A nanobody against a YhcH/YjgK/YiaL family protein

This site mixed acidic side chains with exposed aromatic rings and a few basic groups. A binder had to cover the rings while finding partners for any charges it shielded from water. The target was a YhcH/YjgK/YiaL family protein from Actinomycetes. All structures and binding outcomes here were computed, not measured.

Target sequence: MIIDTLDHRSRYADIPGLAEILDTIMGLGTDVEPGTIELAEEIGAVNIFSYDAADPEVKTQFEAHRRFADVHVVLEGEETIKLAALDALTPATEFDEETDFGLHKGPTTVTVNLQPGWFVVAFPNDAHLPGVWTDGPSRVLKAVGKLRVA

Starting nanobody: QVQLQESGGGLVQAGGSLTLSCAVSGLISSINGMGWFRQAPGKEREFVAAINWSSGKTYYTDSVKGRFTISRDNAKNTVFLQMNSLKPEDTAVYYCAASRNKNRYGVRQDYLYQYWGQGTQVTVSS

Numbering ran sequentially along each chain, without an antibody scheme. Every mutation was in the binder, and each design was compared with the working design, the best so far.

The first design paired Asn32Lys in CDR1 with Gln109Arg in CDR3, and in silico it looked like a downgrade. Asn32 had no steady contact, whereas Gln109 had hydrogen-bonded to target Glu63 and lain against target Phe101. No reliable pose emerged, and neither mutation could be blamed alone.

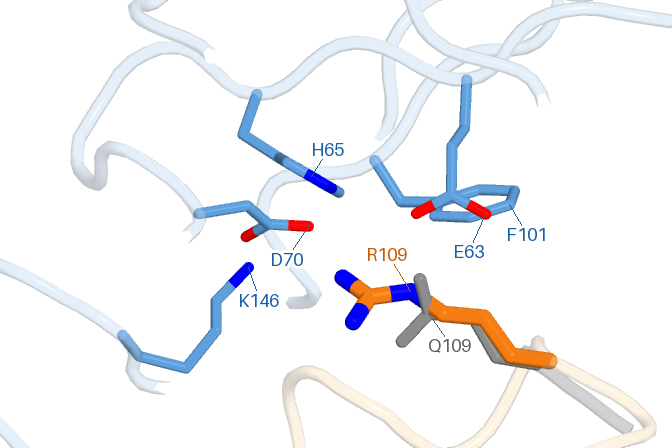
Gln109Arg near target Glu63, His65 and Phe101, with the old side chain gray, the new one orange and target residues blue. Dashes in these pictures mark polar contacts in a single prediction; some don't hold up in repeat predictions, and the text doesn't count them.

In the Arg104Ile variant, predicted recognition of the target was intact. This CDR3 arginine had hydrogen-bonded to the backbone of target Glu98 but sat near the like charge of target Arg67. Isoleucine only grazed the target, so losing a bond and a repulsion may have evened out.

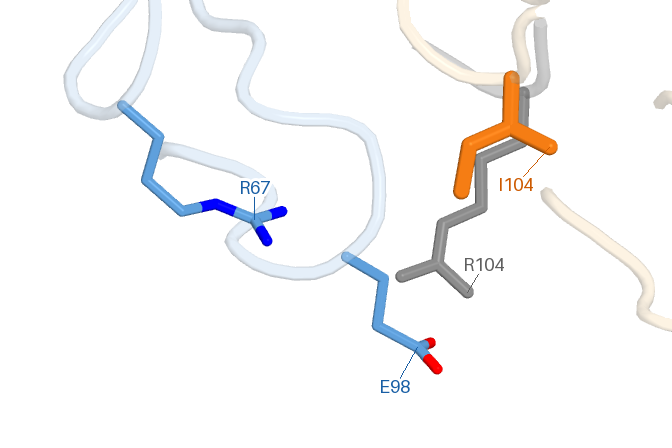
Arg104Ile with target Arg67 and Glu98.

Lys57Asn in CDR2 with Tyr105Asp in CDR3 left the modelled binder no more or less sticky. Position 57 lost its salt bridge to target Glu98. Tyr105 had bonded to target Arg67 and rested on Phe68, Thr99 and Asp100, while aspartate merely put a like charge near Asp100. The contacts did not explain this tolerance.

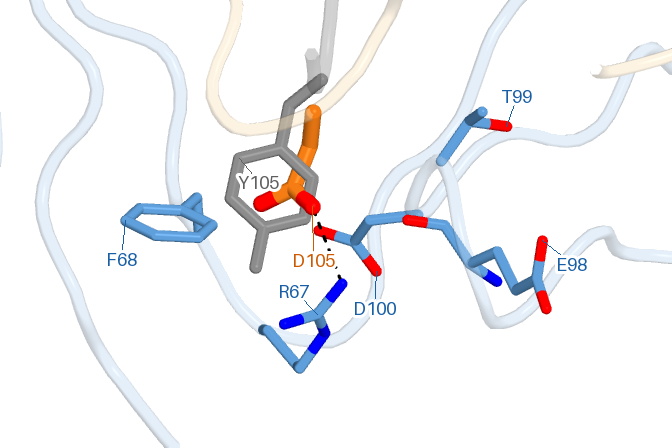
Tyr105Asp with target Arg67, Phe68, Thr99 and Asp100.

Checked computationally, Lys57Arg with Arg108His in CDR3 was a wash. Arg57 hardly reached target Glu98. His108 gave up the salt bridge to target Asp96 but still hydrogen-bonded to Thr99 and covered Phe101, which perhaps sufficed. Binder Tyr105 also lost its bond to target Arg67.

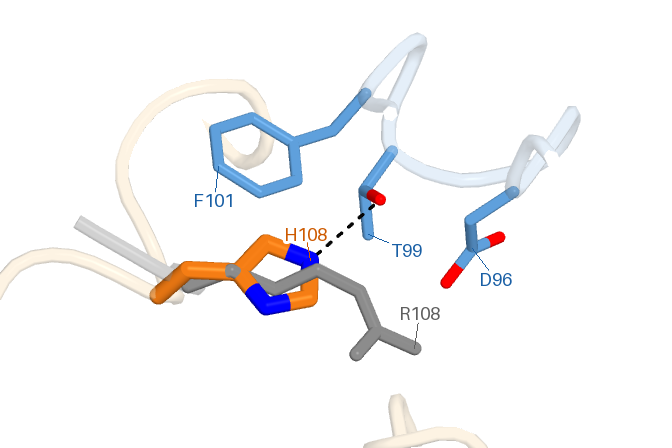
Arg108His with target Asp96, Thr99 and Phe101.

With Tyr59Gly in CDR2, predicted recognition was poorer. The ring had rested on target Thr99, and without it no dependable pose was found. Glycine removes packing surface and loosens the backbone, and either could have mattered.

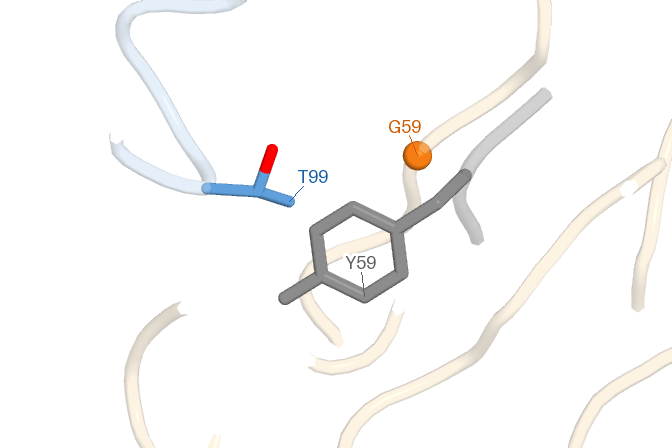
Tyr59Gly with target Thr99.

Tyr59Thr with Arg100Trp in CDR3 was predicted to make the binder far less sticky. The pair removed both the ring on target Thr99 and a salt bridge to target Glu33, which neutral tryptophan cannot form. The pose became uncertain.

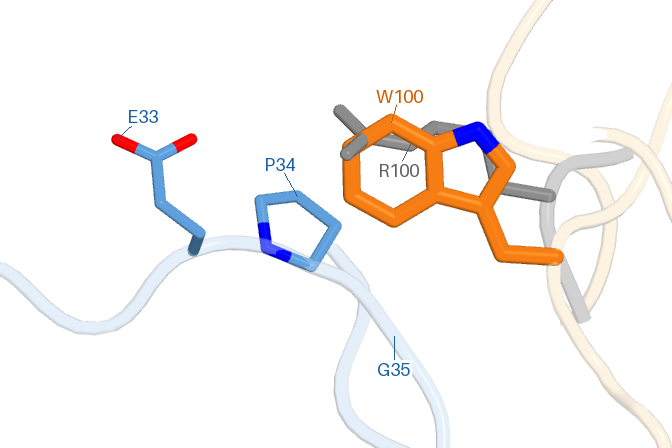
Arg100Trp with target Glu33, Pro34 and Gly35.

Asn32Lys with Tyr111Arg in CDR3 looked like an upgrade in silico. Lys32 made no steady contact. Tyr111 had lain on target Phe49, Tyr51 and Pro130 and hydrogen-bonded to Glu63. Arginine stayed on both aromatic rings and formed a salt bridge with Glu63, despite the nearby target Lys59. Binder Asp110 now paired with that lysine, and binder Lys102 touched target Glu38. Arginine's flat, charged tip plausibly suited rings beside an acid, though its effect was not isolated. Both mutations entered the working design.

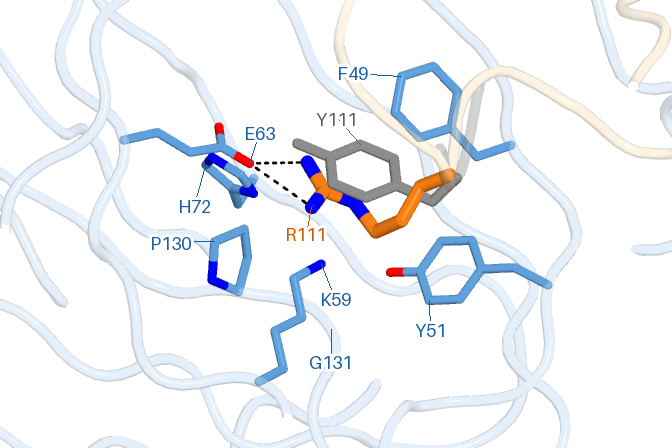
Tyr111Arg with target Phe49, Tyr51, Lys59 and Glu63.

In the Arg104Asn variant, modelled recognition was about the same. Asparagine removed the like charge near target Arg67 and made no steady contact, while neighbouring binder residues gained and lost a few. Position 104 again seemed permissive.

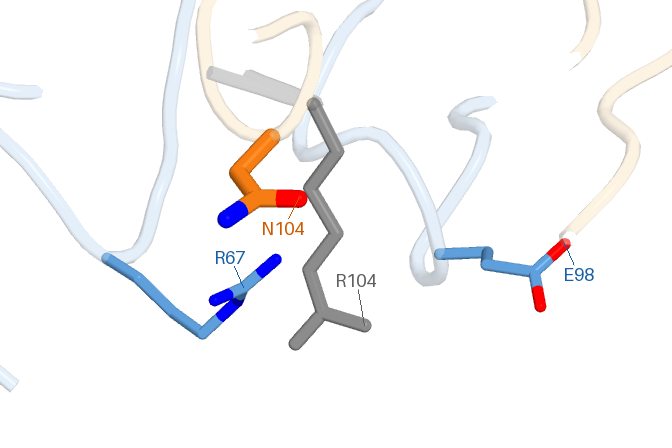
Arg104Asn with target Arg67 and Glu98.

Lys102Arg in CDR3 with Arg111His rendered the binder much less sticky in the prediction, with no trustworthy pose. Lys102 had bonded through its backbone to target Thr36 and touched Glu38. Histidine, shorter than arginine and mostly neutral, may have failed to span the target's Phe49, Tyr51 and Glu63.

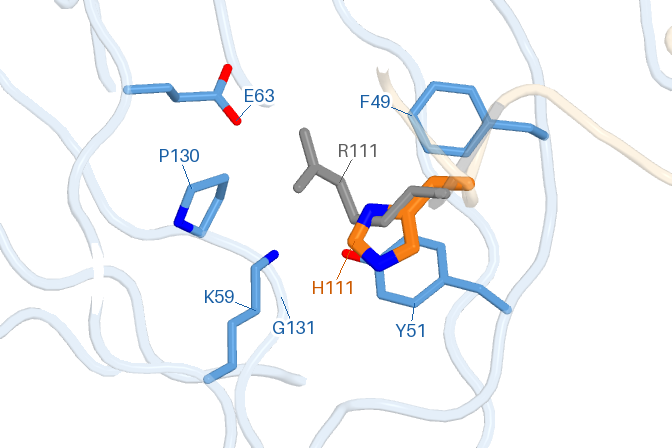
Arg111His with target Phe49, Tyr51 and Glu63.

Arg111Lys alone computed as a large downgrade, and the pose was unresolved. Positive charge was therefore not enough. Tyrosine and arginine both carry a broad, flat group at long reach, which suggested that shape mattered against target Phe49 and Tyr51.

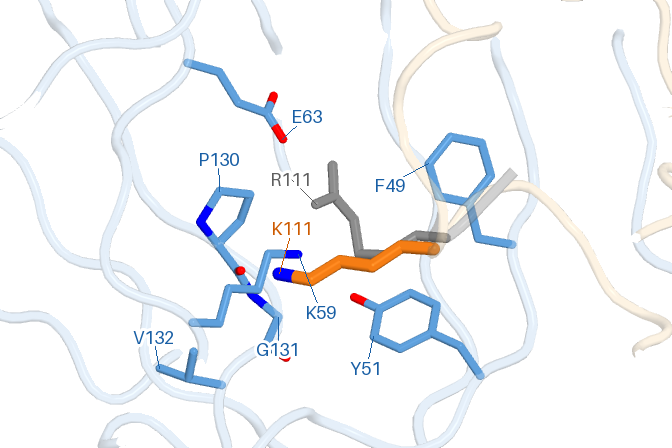
Arg111Lys laid onto the earlier design's pose, with target Phe49, Tyr51 and Glu63.

For Tyr59His with Tyr105Ala, predicted recognition was far poorer, and no pose was convincing. Tyr59 had covered target Glu98 and Thr99, and Tyr105 had covered target Arg67, Phe68, Thr99 and Asp100. Since an earlier design tolerated aspartate at 105, suspicion leaned toward position 59.

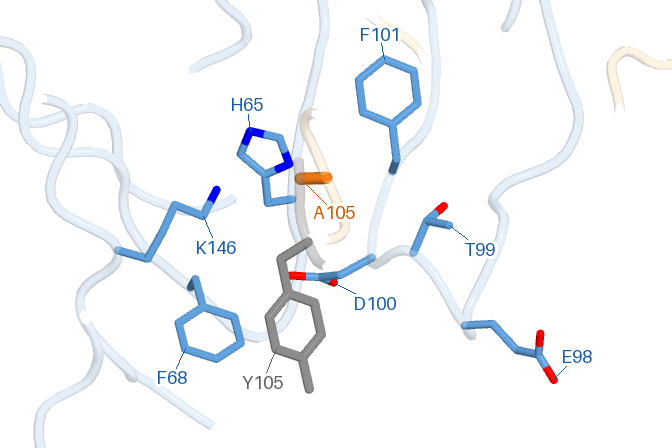
Tyr105Ala with target Phe68, Thr99 and Asp100.

Arg108Lys with Asp110His, both in CDR3, was expected to leave the binder far less sticky. Arg108 had engaged target Asp96, Thr99 and Phe101, and Asp110 had paired with target Lys59. Lysine lacks a flat face and histidine lacks a negative charge, but without a credible pose the loss could not be apportioned.

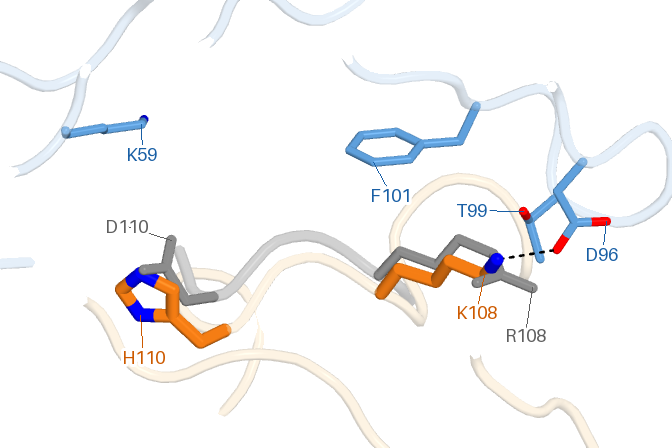
Arg108Lys and Asp110His with target Lys59, Asp96, Thr99 and Phe101.

Tested in silico, Tyr105Trp with Asp110Gln looked like a large downgrade and gave no firm pose. Tryptophan may have crowded the patch around target Phe68, and glutamine could not keep the salt bridge to target Lys59. Either might have been responsible.

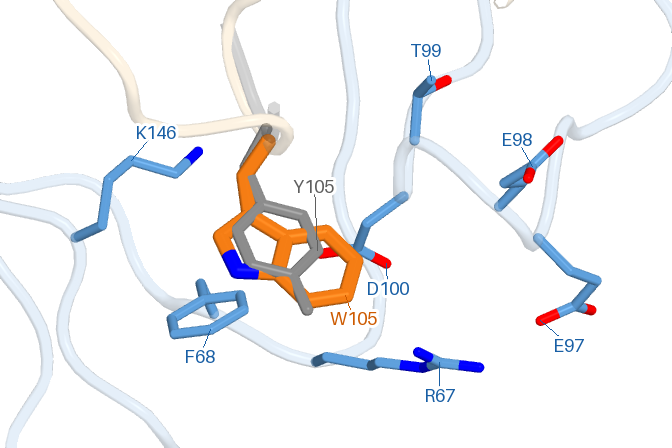
Tyr105Trp with target Arg67, Phe68, Thr99 and Asp100.

In the CDR3 variant Asn101Tyr, computed recognition fell sharply. The small amide had sat against target Gly35, hydrogen-bonding to its backbone and to Thr36. A bulky ring probably could not fit so close to the strand, and no reliable pose remained.

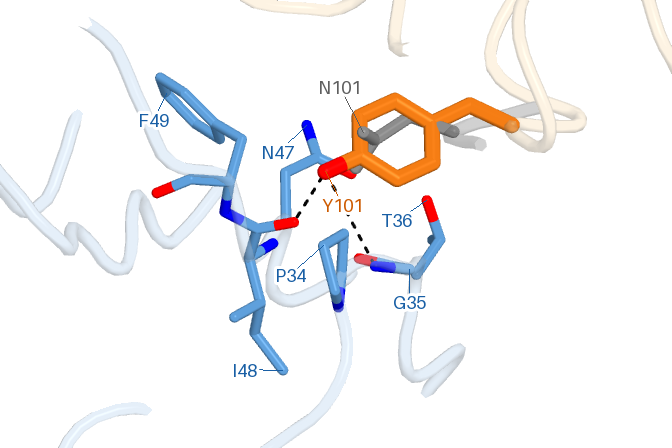
Asn101Tyr with target Gly35, Thr36 and Asn47.

Lys102Arg with Val107Ala in CDR3 was predicted to make the binder stickier. Arg102 kept the backbone bond to target Thr36 and now leaned on that residue instead of Glu38. Alanine gave up valine's faint touch on target Thr99. Binder Gln109 stopped packing against target Glu63, and binder Asp110 lost its salt bridge, so the contacts did not readily explain the gain. Both mutations joined the working design, which also pointed to His111 as the likelier cause of the earlier loss with Arg102.

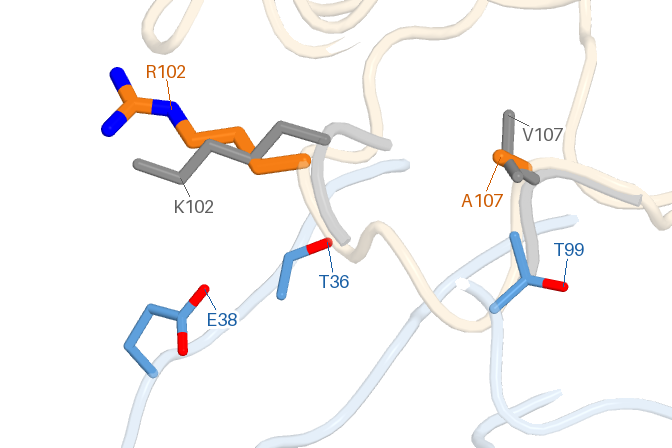
Lys102Arg and Val107Ala with target Thr36, Glu38 and Thr99.

Asn103Thr in CDR3 looked like a wash by computation. Neither side chain steadily touched the target, although binder Arg104 regained its bond to the backbone of target Glu98.

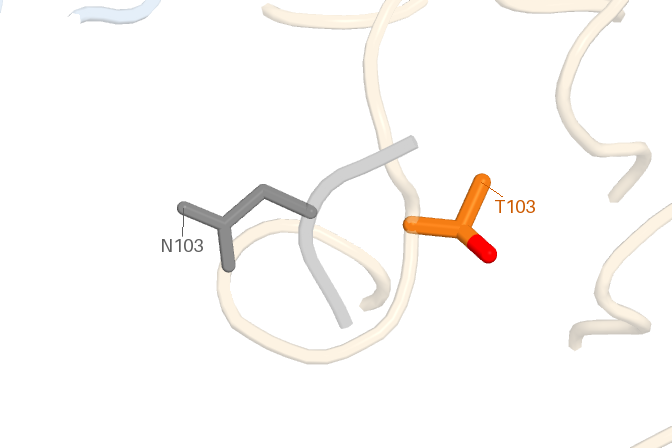
Asn103Thr, with the old binder laid onto the new pose and no target residue close enough to draw.

With Arg100Ser and Asn101Asp, predicted recognition was poorer. Serine hydrogen-bonded to target Thr36 but gave up Glu33 and Pro34. Aspartate kept a bond to target Asn47 but lost those to the backbone of Gly35 and Ile48, plausibly because it lacks asparagine's hydrogen-bond donor. The pose shifted, and binder Arg102 lost its backbone bond to target Thr36.

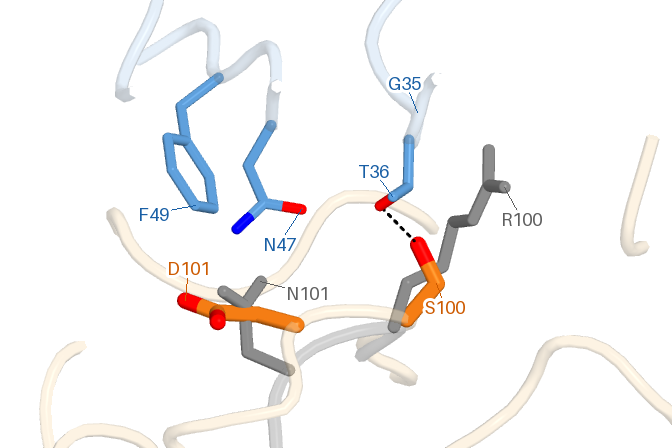
Asn101Asp and Arg100Ser with target Gly35, Thr36 and Asn47, the old binder laid onto the new pose.

Asn52Asp in CDR2 rendered the binder far stickier in the prediction. Neither residue made a steady target contact, so the effect was presumably indirect, perhaps through loop shape. In the binder's framework, the Tyr60 backbone and the Lys65 side chain gained a hydrogen bond and a salt bridge, respectively, to target Glu98. Binder Arg111 exchanged its salt bridge with target Glu63 for a bond to the Gly131 backbone, while binder Glu44 and Arg108 lost some packing. The mutation was kept.

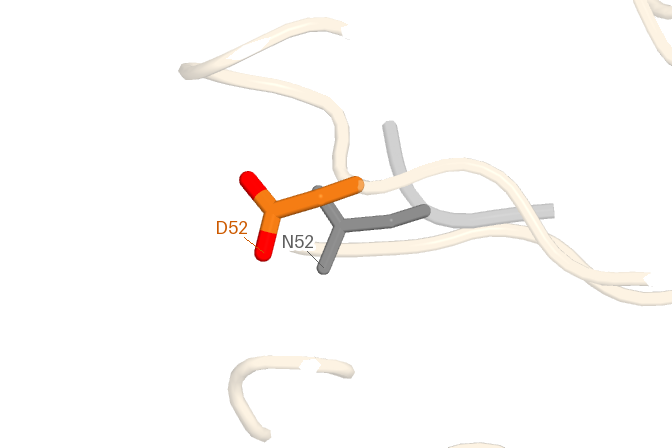
Asn52Asp, with no target residue close enough to draw.

This was the best design overall, carrying Asn32Lys, Asn52Asp, Lys102Arg, Val107Ala and Tyr111Arg. Its interface was modelled with confidence, and it was predicted to bind far better than the starting nanobody.

Final sequence: QVQLQESGGGLVQAGGSLTLSCAVSGLISSIKGMGWFRQAPGKEREFVAAIDWSSGKTYYTDSVKGRFTISRDNAKNTVFLQMNSLKPEDTAVYYCAASRNRNRYGARQDRLYQYWGQGTQVTVSS

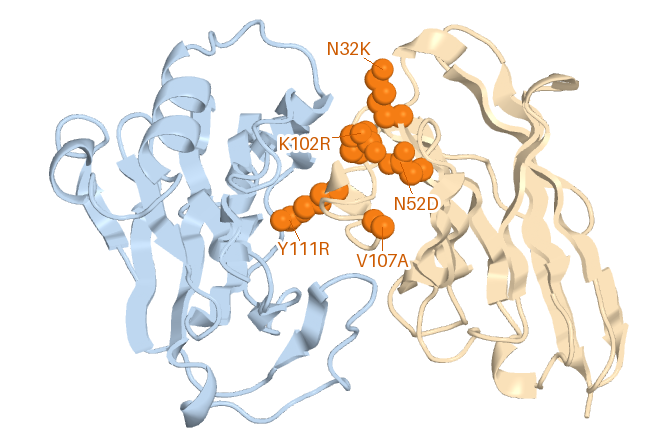
The final complex, with the target pale blue, the binder pale orange and side chains that differ from the start as orange spheres.

The predictions favored an interface carried mainly by CDR3. Arginines at binder positions 100, 102 and 108 met target Glu33, Glu38 and Asp96, with a small amide at 101 bonding to the target's Gly35, Asn47 and Ile48. Position 111 suited a long, flat side chain over target Phe49 and Tyr51, with binder Leu112 alongside. Outside CDR3, the predictions favored tyrosine at 59 on target Thr99 and aspartate at 52, while binder Lys65 paired with target Asp96 and Glu98. Positions 57, 103 and 104 were more forgiving, and the evidence at 105 and 108 was mixed.

The predictions disfavored bulk at 101, lysine at 111 and glycine at 59. More tentatively, because they came only in pairs, they disfavored histidine at 111, other replacements of Tyr59, and the loss of Arg100 or Asp110.